Side-chain swaps in a nanobody against a DUF2829 domain protein

The target was a DUF2829 domain-containing protein from Negativicutes, and the binder was a nanobody (VHH) of 114 residues. Every structure and outcome here was computed, not measured: changes in binding reflect how a structure prediction model rated each mutant's interface.

Target sequence: MELKEGLLGFDTAIQLLKDDCKVTREKWVEQGKFIVYQKGYPKGIPCNKNTAEAWGLNEGDLFICNPYLQVRNEDGSHSMYSPSSDDVLAEDWCLYLTDDELAFNGLI

Starting nanobody: QVQLVETGGGLVQPGGSLRLSCTASGFTITKGVNTWYRQAPGKQRELVAVIITVLGLENYTDSVRGRFTISRDNTKNMVYLQMNSLKPEDTAVYYCNVNGYPSWGQGTQVTVSS

Modelled complex:
């Protein structure tokens, strides 16, 4: 895939994430990799069995989850995203949209 | 399951105006990427308008540029499509979308006819 305009710095990518957009890097597009902002559960969510066992809680206890960034990995799994310095300094951030949506908006 | 609801369609004469509305309950839709699509009988669904506020971007398909305006109302959690100078070729079911969310509403029928 050839990308043209619409490549962004990390500062704009963070603004897009906080505005509930999905973002990716140009080099990640073929991998299907993208980042989302998970707003968390500031009032808590009932913990499941796995969480209860890991933290020494009872199943169903409220567990407060702060906001964080999630990545969809190439294999389709999801994990916490922590940007590397390379990611922070990158200038190839872009919206994760369909090819038609990107073309419609002149972003590729 | 969140569902988007489109309203505001109807029958209007050429040159008339309509304002379409999009909302959802329990789900903020006035963030991210908002789009309006339309589908005329026997045709594929097409993009009509998009707004991406963080990028300062509004864009429209050529056939509606200057006539249609996409906008948001954050306090009411609504997205709008203001349609002016309507033409028979604007006849379609109109759908809204947010961030490419896979659920589609029922749409709202716009019919432009004498």
């Amino acid at each position: 895939m050839e990308l043209k305009e619409g490549l962004l710095g990390f500062d704009t990518a963070i603004q897009l994430l906080k505005d509930d957009c999905k973002v990716t890097r140009e080099k990640w597009v073929e991998q299907g990799k993208f980042i989302v902002y998970q707003k968390g559960y500031p009032k808590g969510i009932p913990c499941n069995k796995n969480t209860a066992e890991a933290w020494g809680l009872n199943e169903g206890d409220l567990f407060i989850c702060n906001p964080y960034l999630q990545v969809r990995n190439e294999d389709g799994s999801h994990s916490m995203y922590s940007p590397s310095s390379d990611d922070v300094l990158a200038e190839d951030w872009c919206l994760y949209l369909t090819d038609d949506e990107l073309a419609f908006n002149g972003l590729i | 399951q969140v569902q988007l609801v489109e309203t505001g369609g109807g029958l209007v004469q050429p040159g008339g105006s309509l304002r379409l509305s999009c909302t959802a309950s329990g789900f903020t839709i006035t963030k991210g990427v908002n789009t309006w699509y339309r589908q005329a009988p026997g045709k594929q669904r097409e993009l009509v308008a998009v707004i991406i506020t963080v990028l300062g971007l509004e864009n429209y398909t050529d056939s509606v540029r200057g006539r249609f305006t996409i906008s948001r109302d954050n306090t009411k959690n609504m997205v709008y499509l203001q349609m002016n100078s309507l033409k028979p070729e604007d006849t379609a079911v109109y759908y809204c979308n947010v961030n490419g969310y896979p659920s589609w509403g029922q749409g709202t029928q716009v019919t432009v006819s004498s």

Residues are numbered sequentially along each chain, not by an antibody scheme. The starting design sat across two patches of the target. At a polar helix end, the nanobody's Lys31, Gly32 (both CDR1) and Asn99 (CDR3) hydrogen-bonded to target Lys18, Asp19 and Asp20, respectively. On a more hydrophobic surface, CDR2 residues Ile52, Val54 and Leu55 together covered target Leu8, Leu16 and Leu95. Nearby, the nanobody's Leu47, Val50, Asn59 and Thr61 gathered around target Phe104.

Each mutant was made from, and compared with, the best design so far, called the template. Swaps are always in the nanobody.

1. Val50Ala, in CDR2, came out far ahead in the prediction. Valine had touched target Phe104 and Asn105, whereas alanine kept only Phe104. The nanobody's Thr61 left that ring and Asn59 lost its bond to the Phe104 backbone, but Val33, Ile52 and Leu55 gained contacts with target Leu95, Asn105 and Leu107, respectively. The smaller side chain probably let its neighbors settle closer. This mutant became the template.

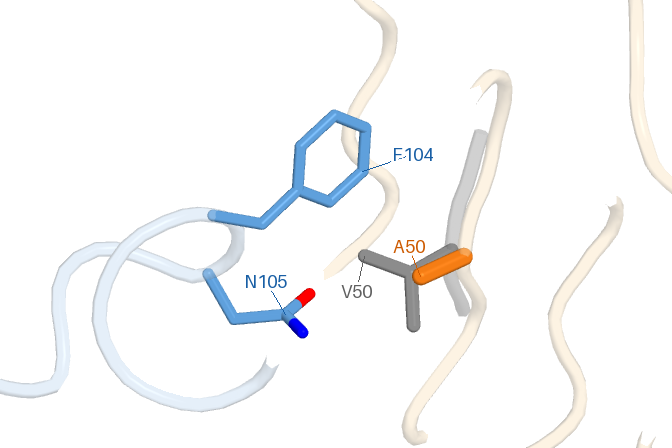
Val50Ala beside target Phe104 and Asn105, with the old side chain gray, the new one orange and target residues blue. The close-ups each come from a single predicted structure, whose polar contacts are dashed; only those that persist from model to model count as bonds in the text.

2. Thr53Pro, also in CDR2, finished about level with the template. Neither residue had a steady target contact, yet the pose shifted. The nanobody's Lys31 and Gly32 lost hydrogen bonds to target Lys18 and Asp19, while its Phe27 and Thr28 found Asp20 and Asp19. The exchanges apparently balanced, and the swap was not kept.

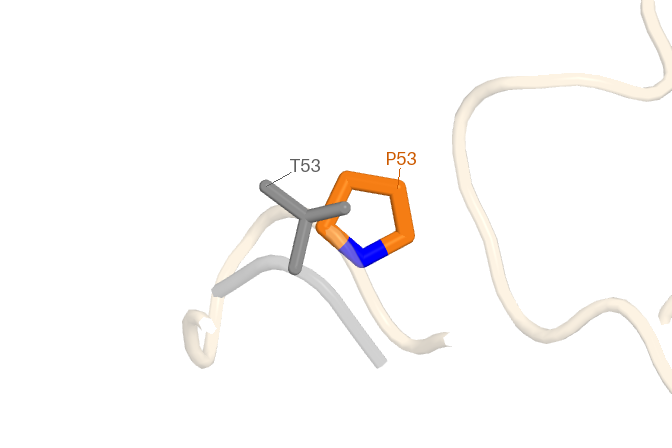
Thr53Pro, with the old binder laid onto the new pose and no target residue close enough to draw.

3. With Ile52Phe in CDR2, the prediction put the mutant far behind. Isoleucine had rested against target Leu95 and Asn105; the ring kept Leu95 but reached Leu16 and Cys21 instead of Asn105. The nanobody's Val33 lost Leu95, and its Lys31 came near the like charge of target Lys39. Although hydrophobic, the ring may have been too bulky for this site.

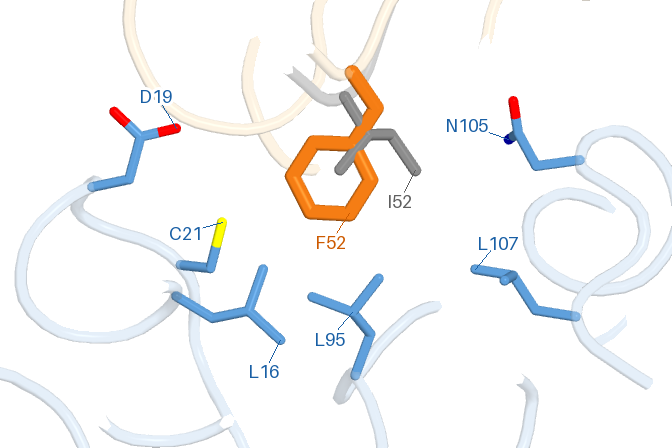
Ile52Phe among target Leu16, Cys21, Leu95 and Asn105.

4. Thr30Ser, in CDR1, left the prediction essentially unchanged, and the template stayed. Neither side chain engaged the target steadily, so removing a methyl group probably mattered little. The nanobody's Asn59 gained packing against target Asn105, and its Lys31 lost the bond to the target's Lys18 backbone, suggesting that this bond was dispensable.

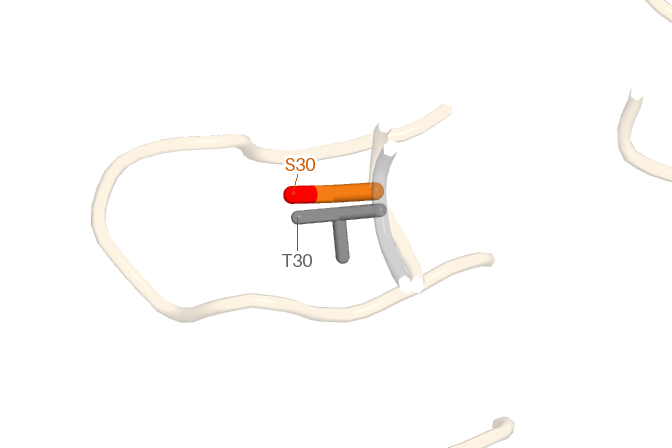
Thr30Ser, with no target residue near enough to be shown.

5. Asn59Gly, at the end of CDR2, fell well behind in the prediction. In the template, asparagine lay against target Phe104 and hydrogen-bonded to Asn105, while glycine only grazed Phe104. The nanobody's Val33 also lost target Leu95 and Leu97. Removing the side chain likely cost both a polar partner for this helix and support for the surrounding packing.

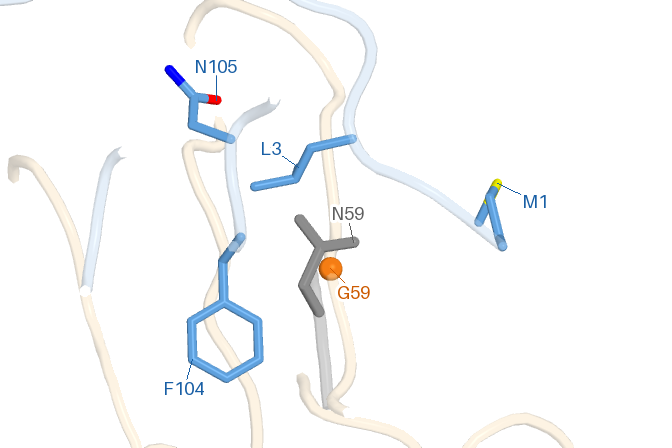
Asn59Gly next to target Phe104 and Asn105.

6. Val33Phe in CDR1, combined with Val54Asp and Leu57His in CDR2, came out far behind, and the model could not place the nanobody reliably. Val33 had touched target Leu95 and Leu97, Val54 had touched Gln15, Leu16 and Asp19, and Leu57 had touched Leu107. A carboxylate beside target Asp19 or a ring crowding the leucines could be unfavorable, but no single swap could be blamed.

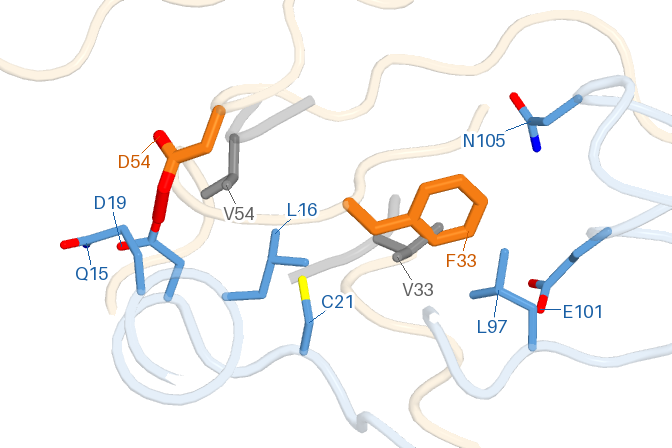
Val33Phe and Val54Asp, with target residues including Gln15, Leu16, Asp19 and Leu97.

7. Gly32Lys put a CDR1 mutant far behind in the prediction. Glycine had hydrogen-bonded through its backbone to target Asp19. Lysine gave this up for a salt bridge with Asp20, while the nanobody's Lys31 lost target Lys18 and Asp20, and its Val54 lost Asp19. The charge pair apparently could not replace a close backbone fit.

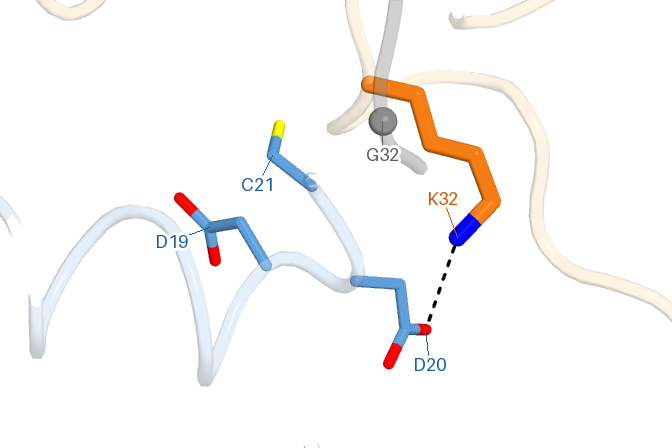
Gly32Lys facing target Asp19, Asp20 and Cys21.

8. The prediction placed Gly32Arg a long way behind the template. Where glycine had held target Asp19, the mutant had no trustworthy pose from which to read contacts. Arginine's charge suits an acidic patch, but its bulk probably did not fit where the two backbones met.

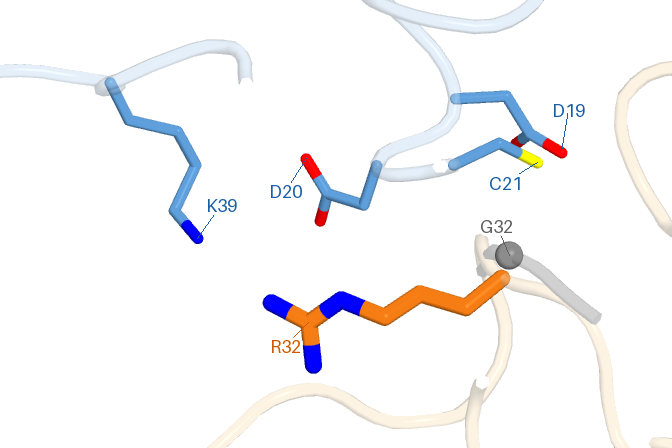
Gly32Arg laid onto the earlier design's pose, near target Asp19, Asp20, Cys21 and Lys39.

9. Lys31Val, in CDR1, came out behind in the prediction. Lysine had bonded to the target's Lys18 backbone and lain along Asp19 and Asp20; valine touched Asp19 and Cys21. The nanobody's Val33 and Leu47 also lost target Leu95 and Glu101, respectively. A long, positive side chain plausibly suited this acidic edge better than a short, nonpolar one.

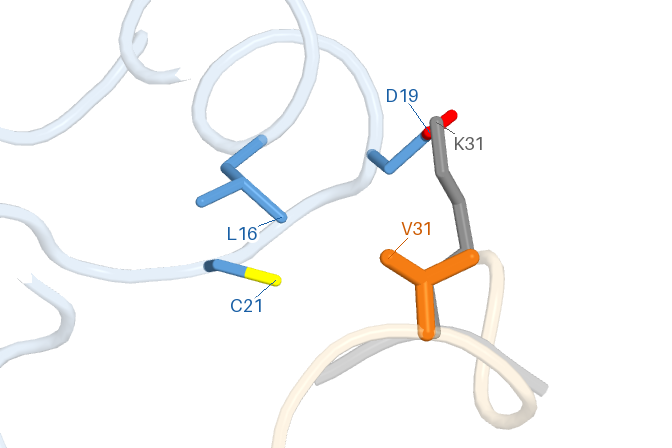
Lys31Val by target Leu16, Asp19 and Cys21, with the old binder laid onto the new pose.

10. For Leu55Met in CDR2, the predicted result was behind the template. Methionine kept leucine's contacts with target Leu16 and Leu107 and added Leu8 and Leu95, so the contacts alone did not explain the loss. Leucine's branched, less flexible shape may have fitted this hydrophobic cluster better.

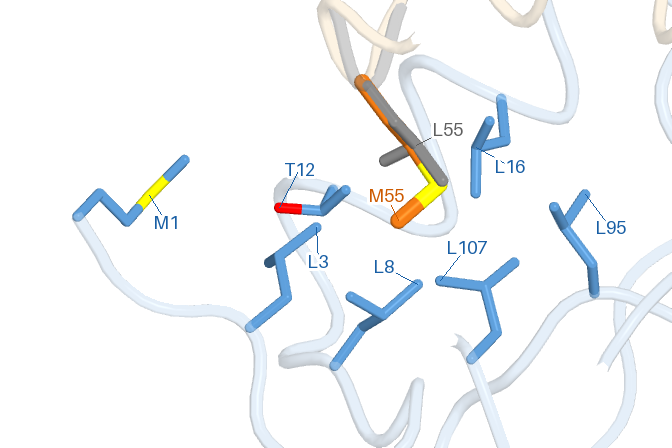
Leu55Met amid target Leu8, Leu16, Leu95 and Leu107.

11. Tyr101Phe, in CDR3, came out roughly even in the prediction and was not adopted. Tyrosine had leaned on target Lys22, whereas phenylalanine, lacking the hydroxyl, had no lasting contact. The tyrosine's contact therefore seemed to contribute little.

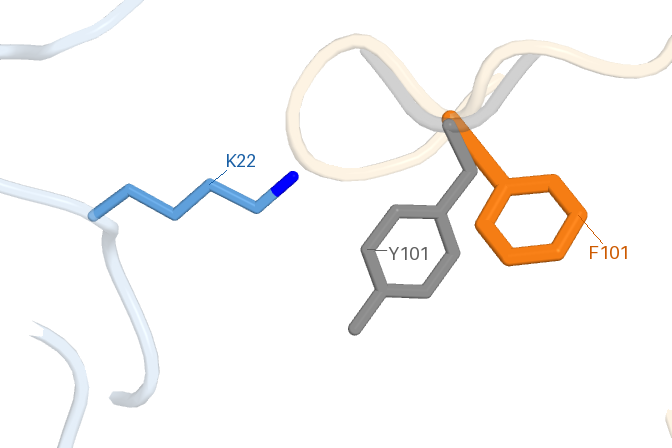
Tyr101Phe near target Lys22.

12. Gly32Ala ended up behind in the prediction. Alanine kept a hydrogen bond to target Asp19 but lost glycine's backbone-to-backbone pairing with it. The nanobody's Lys31 gained a salt bridge to target Asp20, and its CDR3 made new hydrogen bonds, yet its Val33 and Val54 lost target Leu97 and Gln15. Even a methyl group appeared to disturb the fit here.

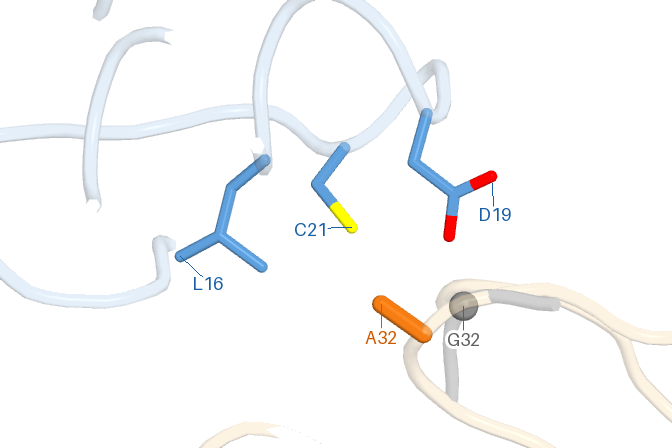
Gly32Ala with target Leu16, Asp19 and Cys21, the old binder laid onto the new pose.

13. Together, Lys31Leu, Ala50Val and Leu57Ile landed far behind in the prediction. The pose shifted, and Leu31 moved from lysine's polar site toward target Gln15 and Leu16. Val50 still touched target Phe104, while Ile57 left Leu107 and only skimmed Asn105. The nanobody's Gly32 lost its backbone pairing, and Val33 lost target Leu95 and Leu97. Restoring valine at position 50 may have contributed, but the effects could not be separated.

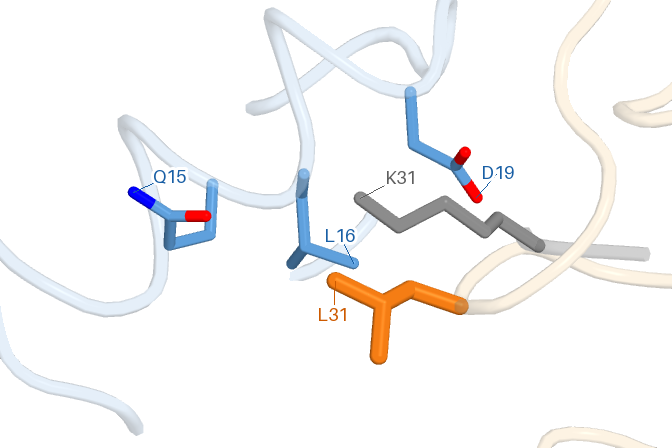
Lys31Leu against target Gln15, Leu16 and Asp19, with the old binder laid onto the new pose.

14. Leu55Asn dropped far behind in the prediction, leaving the nanobody's placement uncertain. Leucine had nestled against target Leu16 and Leu107. Asparagine is similar in size but polar, and burying an amide among leucines without hydrogen-bond partners would probably be costly.

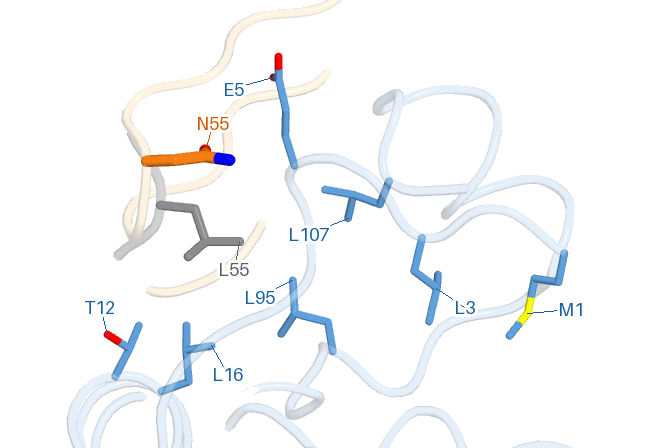
Leu55Asn, with target residues including Leu16, Leu95 and Leu107.

15. A mutant carrying Gly32Thr, Leu57Asp and Tyr101Leu came out behind by a wide predicted margin. In a shifted pose, Thr32 bonded to target Asp19 and touched Leu16, Cys21 and Leu95, but lacked glycine's backbone pairing. Asp57 traded target Leu107 for a position near the like-charged Glu5, and Leu101 left Lys22 and only brushed Asp20. Crowding and repulsion were both plausible causes, though neither was isolated.

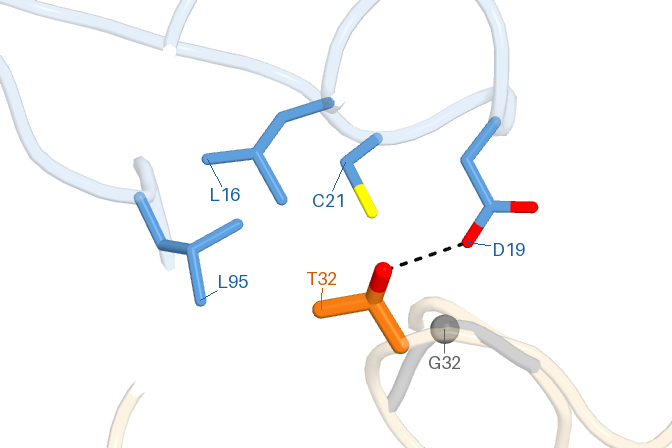
Gly32Thr among target Leu16, Asp19, Cys21 and Leu95, with the old binder laid onto the new pose.

16. Ala50Val, Thr53Ser and Leu57Arg, all in CDR2, jointly finished far behind in the prediction. Position 50 kept target Phe104, position 53 still had no steady partner, and Arg57 exchanged Leu107 for a hydrogen bond to the Glu5 backbone. The nanobody's Lys31 and Val33 also lost contacts. The result fitted a preference for alanine at position 50, although the other swaps may have shared the cost.

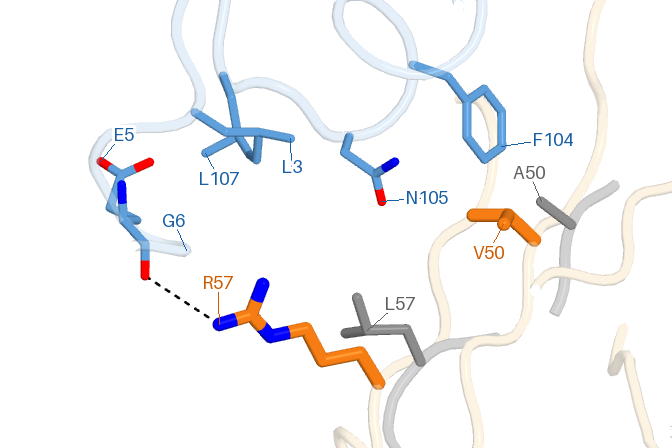
Leu57Arg and Ala50Val near target Glu5, Phe104, Asn105 and Leu107.

17. Tyr101Glu, in CDR3, came out ahead in the prediction. Tyrosine had merely rested against target Lys22, whereas glutamate formed a salt bridge with it, and the rest of the interface held steady. Since phenylalanine here had made little difference, the gain probably came from the complementary charge. The mutant, now carrying Ala50 and Glu101, became the template.

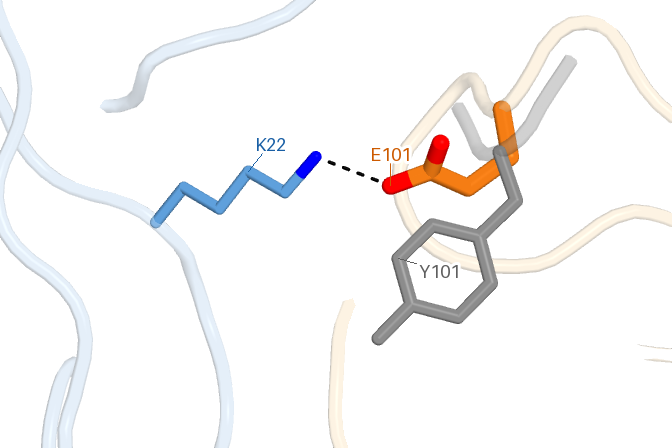
Tyr101Glu near target Lys22.

18. With Leu57Ile in CDR2, the prediction hardly moved, and leucine was retained. Isoleucine kept the contact with target Leu107 and added Asn105, while the nanobody's Asn59 moved its hydrogen bond from target Asn105 to the Phe104 backbone. Either branched hydrophobic residue seemed adequate.

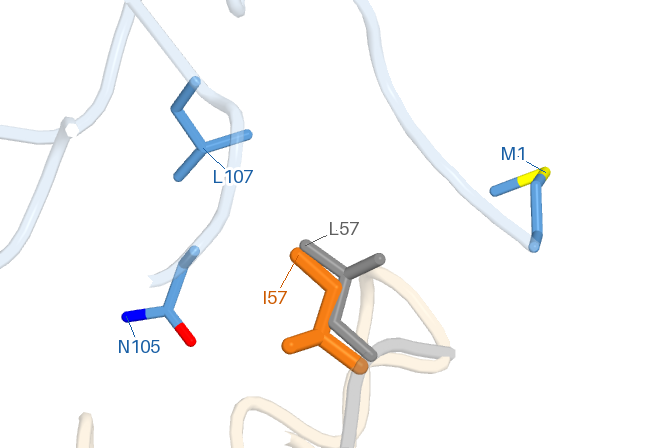
Leu57Ile beside target Asn105 and Leu107.

19. Ile29Arg in CDR1, Thr53Pro in CDR2 and Pro102Asp in CDR3 together came out ahead in the prediction. None of the old residues had a steady target contact. Arg29 now lay against target Asp20 and bonded to its backbone, Pro53 grazed Asp19, and Asp102 remained without a partner. The nanobody's framework Arg72 gained a salt bridge with target Asp19 and its Glu101 added packing against Lys22, though Leu55 lost target Leu107. Better engagement of the acidic patch may explain the gain, but no swap could be credited alone. All three were kept.

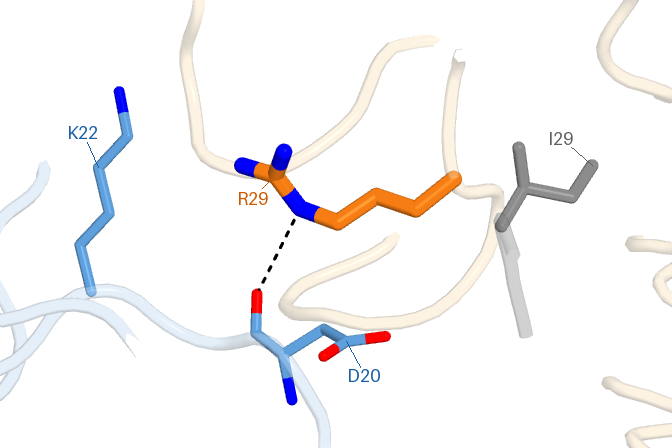
Ile29Arg near target Asp20 and Lys22, with the old binder laid onto the new pose.

The best design overall carried Ile29Arg, Val50Ala, Thr53Pro, Tyr101Glu and Pro102Asp. It came out far ahead of the starting nanobody in the prediction, with a confidently modelled interface.

Final nanobody: QVQLVETGGGLVQPGGSLRLSCTASGFTRTKGVNTWYRQAPGKQRELVAAIIPVLGLENYTDSVRGRFTISRDNTKNMVYLQMNSLKPEDTAVYYCNVNGEDSWGQGTQVTVSS

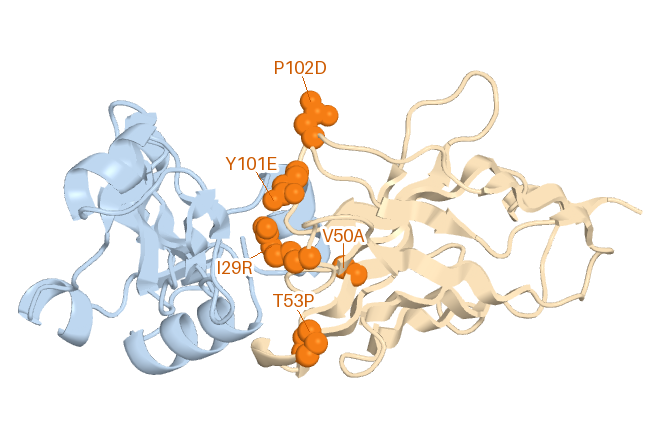
The whole final complex, with the target pale blue, the binder pale orange and side chains that differ from the start as orange spheres.

Against this target, the predictions favored a close hydrophobic fit bordered by matching charges. The nanobody's Val33, Ile52, Val54 and Leu55 covered the surface formed by target Leu8, Leu16, Leu95 and Leu97, with branched aliphatic side chains preferred at positions 52 and 55. Beside target Phe104 and Asn105, the model favored a small alanine at nanobody position 50 and a hydrogen-bonding asparagine at 59, while 57 accepted leucine or isoleucine.

At the polar patch, the predictions favored glycine at nanobody position 32 for backbone pairing with target Asp19, lysine at 31, and glutamate at 101 opposite target Lys22. Nanobody Arg29 and Arg72 also met the target's aspartates in the best design, though their separate contributions were untested. The changes to avoid, by these predictions, were adding a side chain at position 32, enlarging 50 or 52, removing the side chain at 59, and putting a polar or more flexible residue at 55. New contacts, even salt bridges, brought no predicted gain when they came at the expense of that close fit.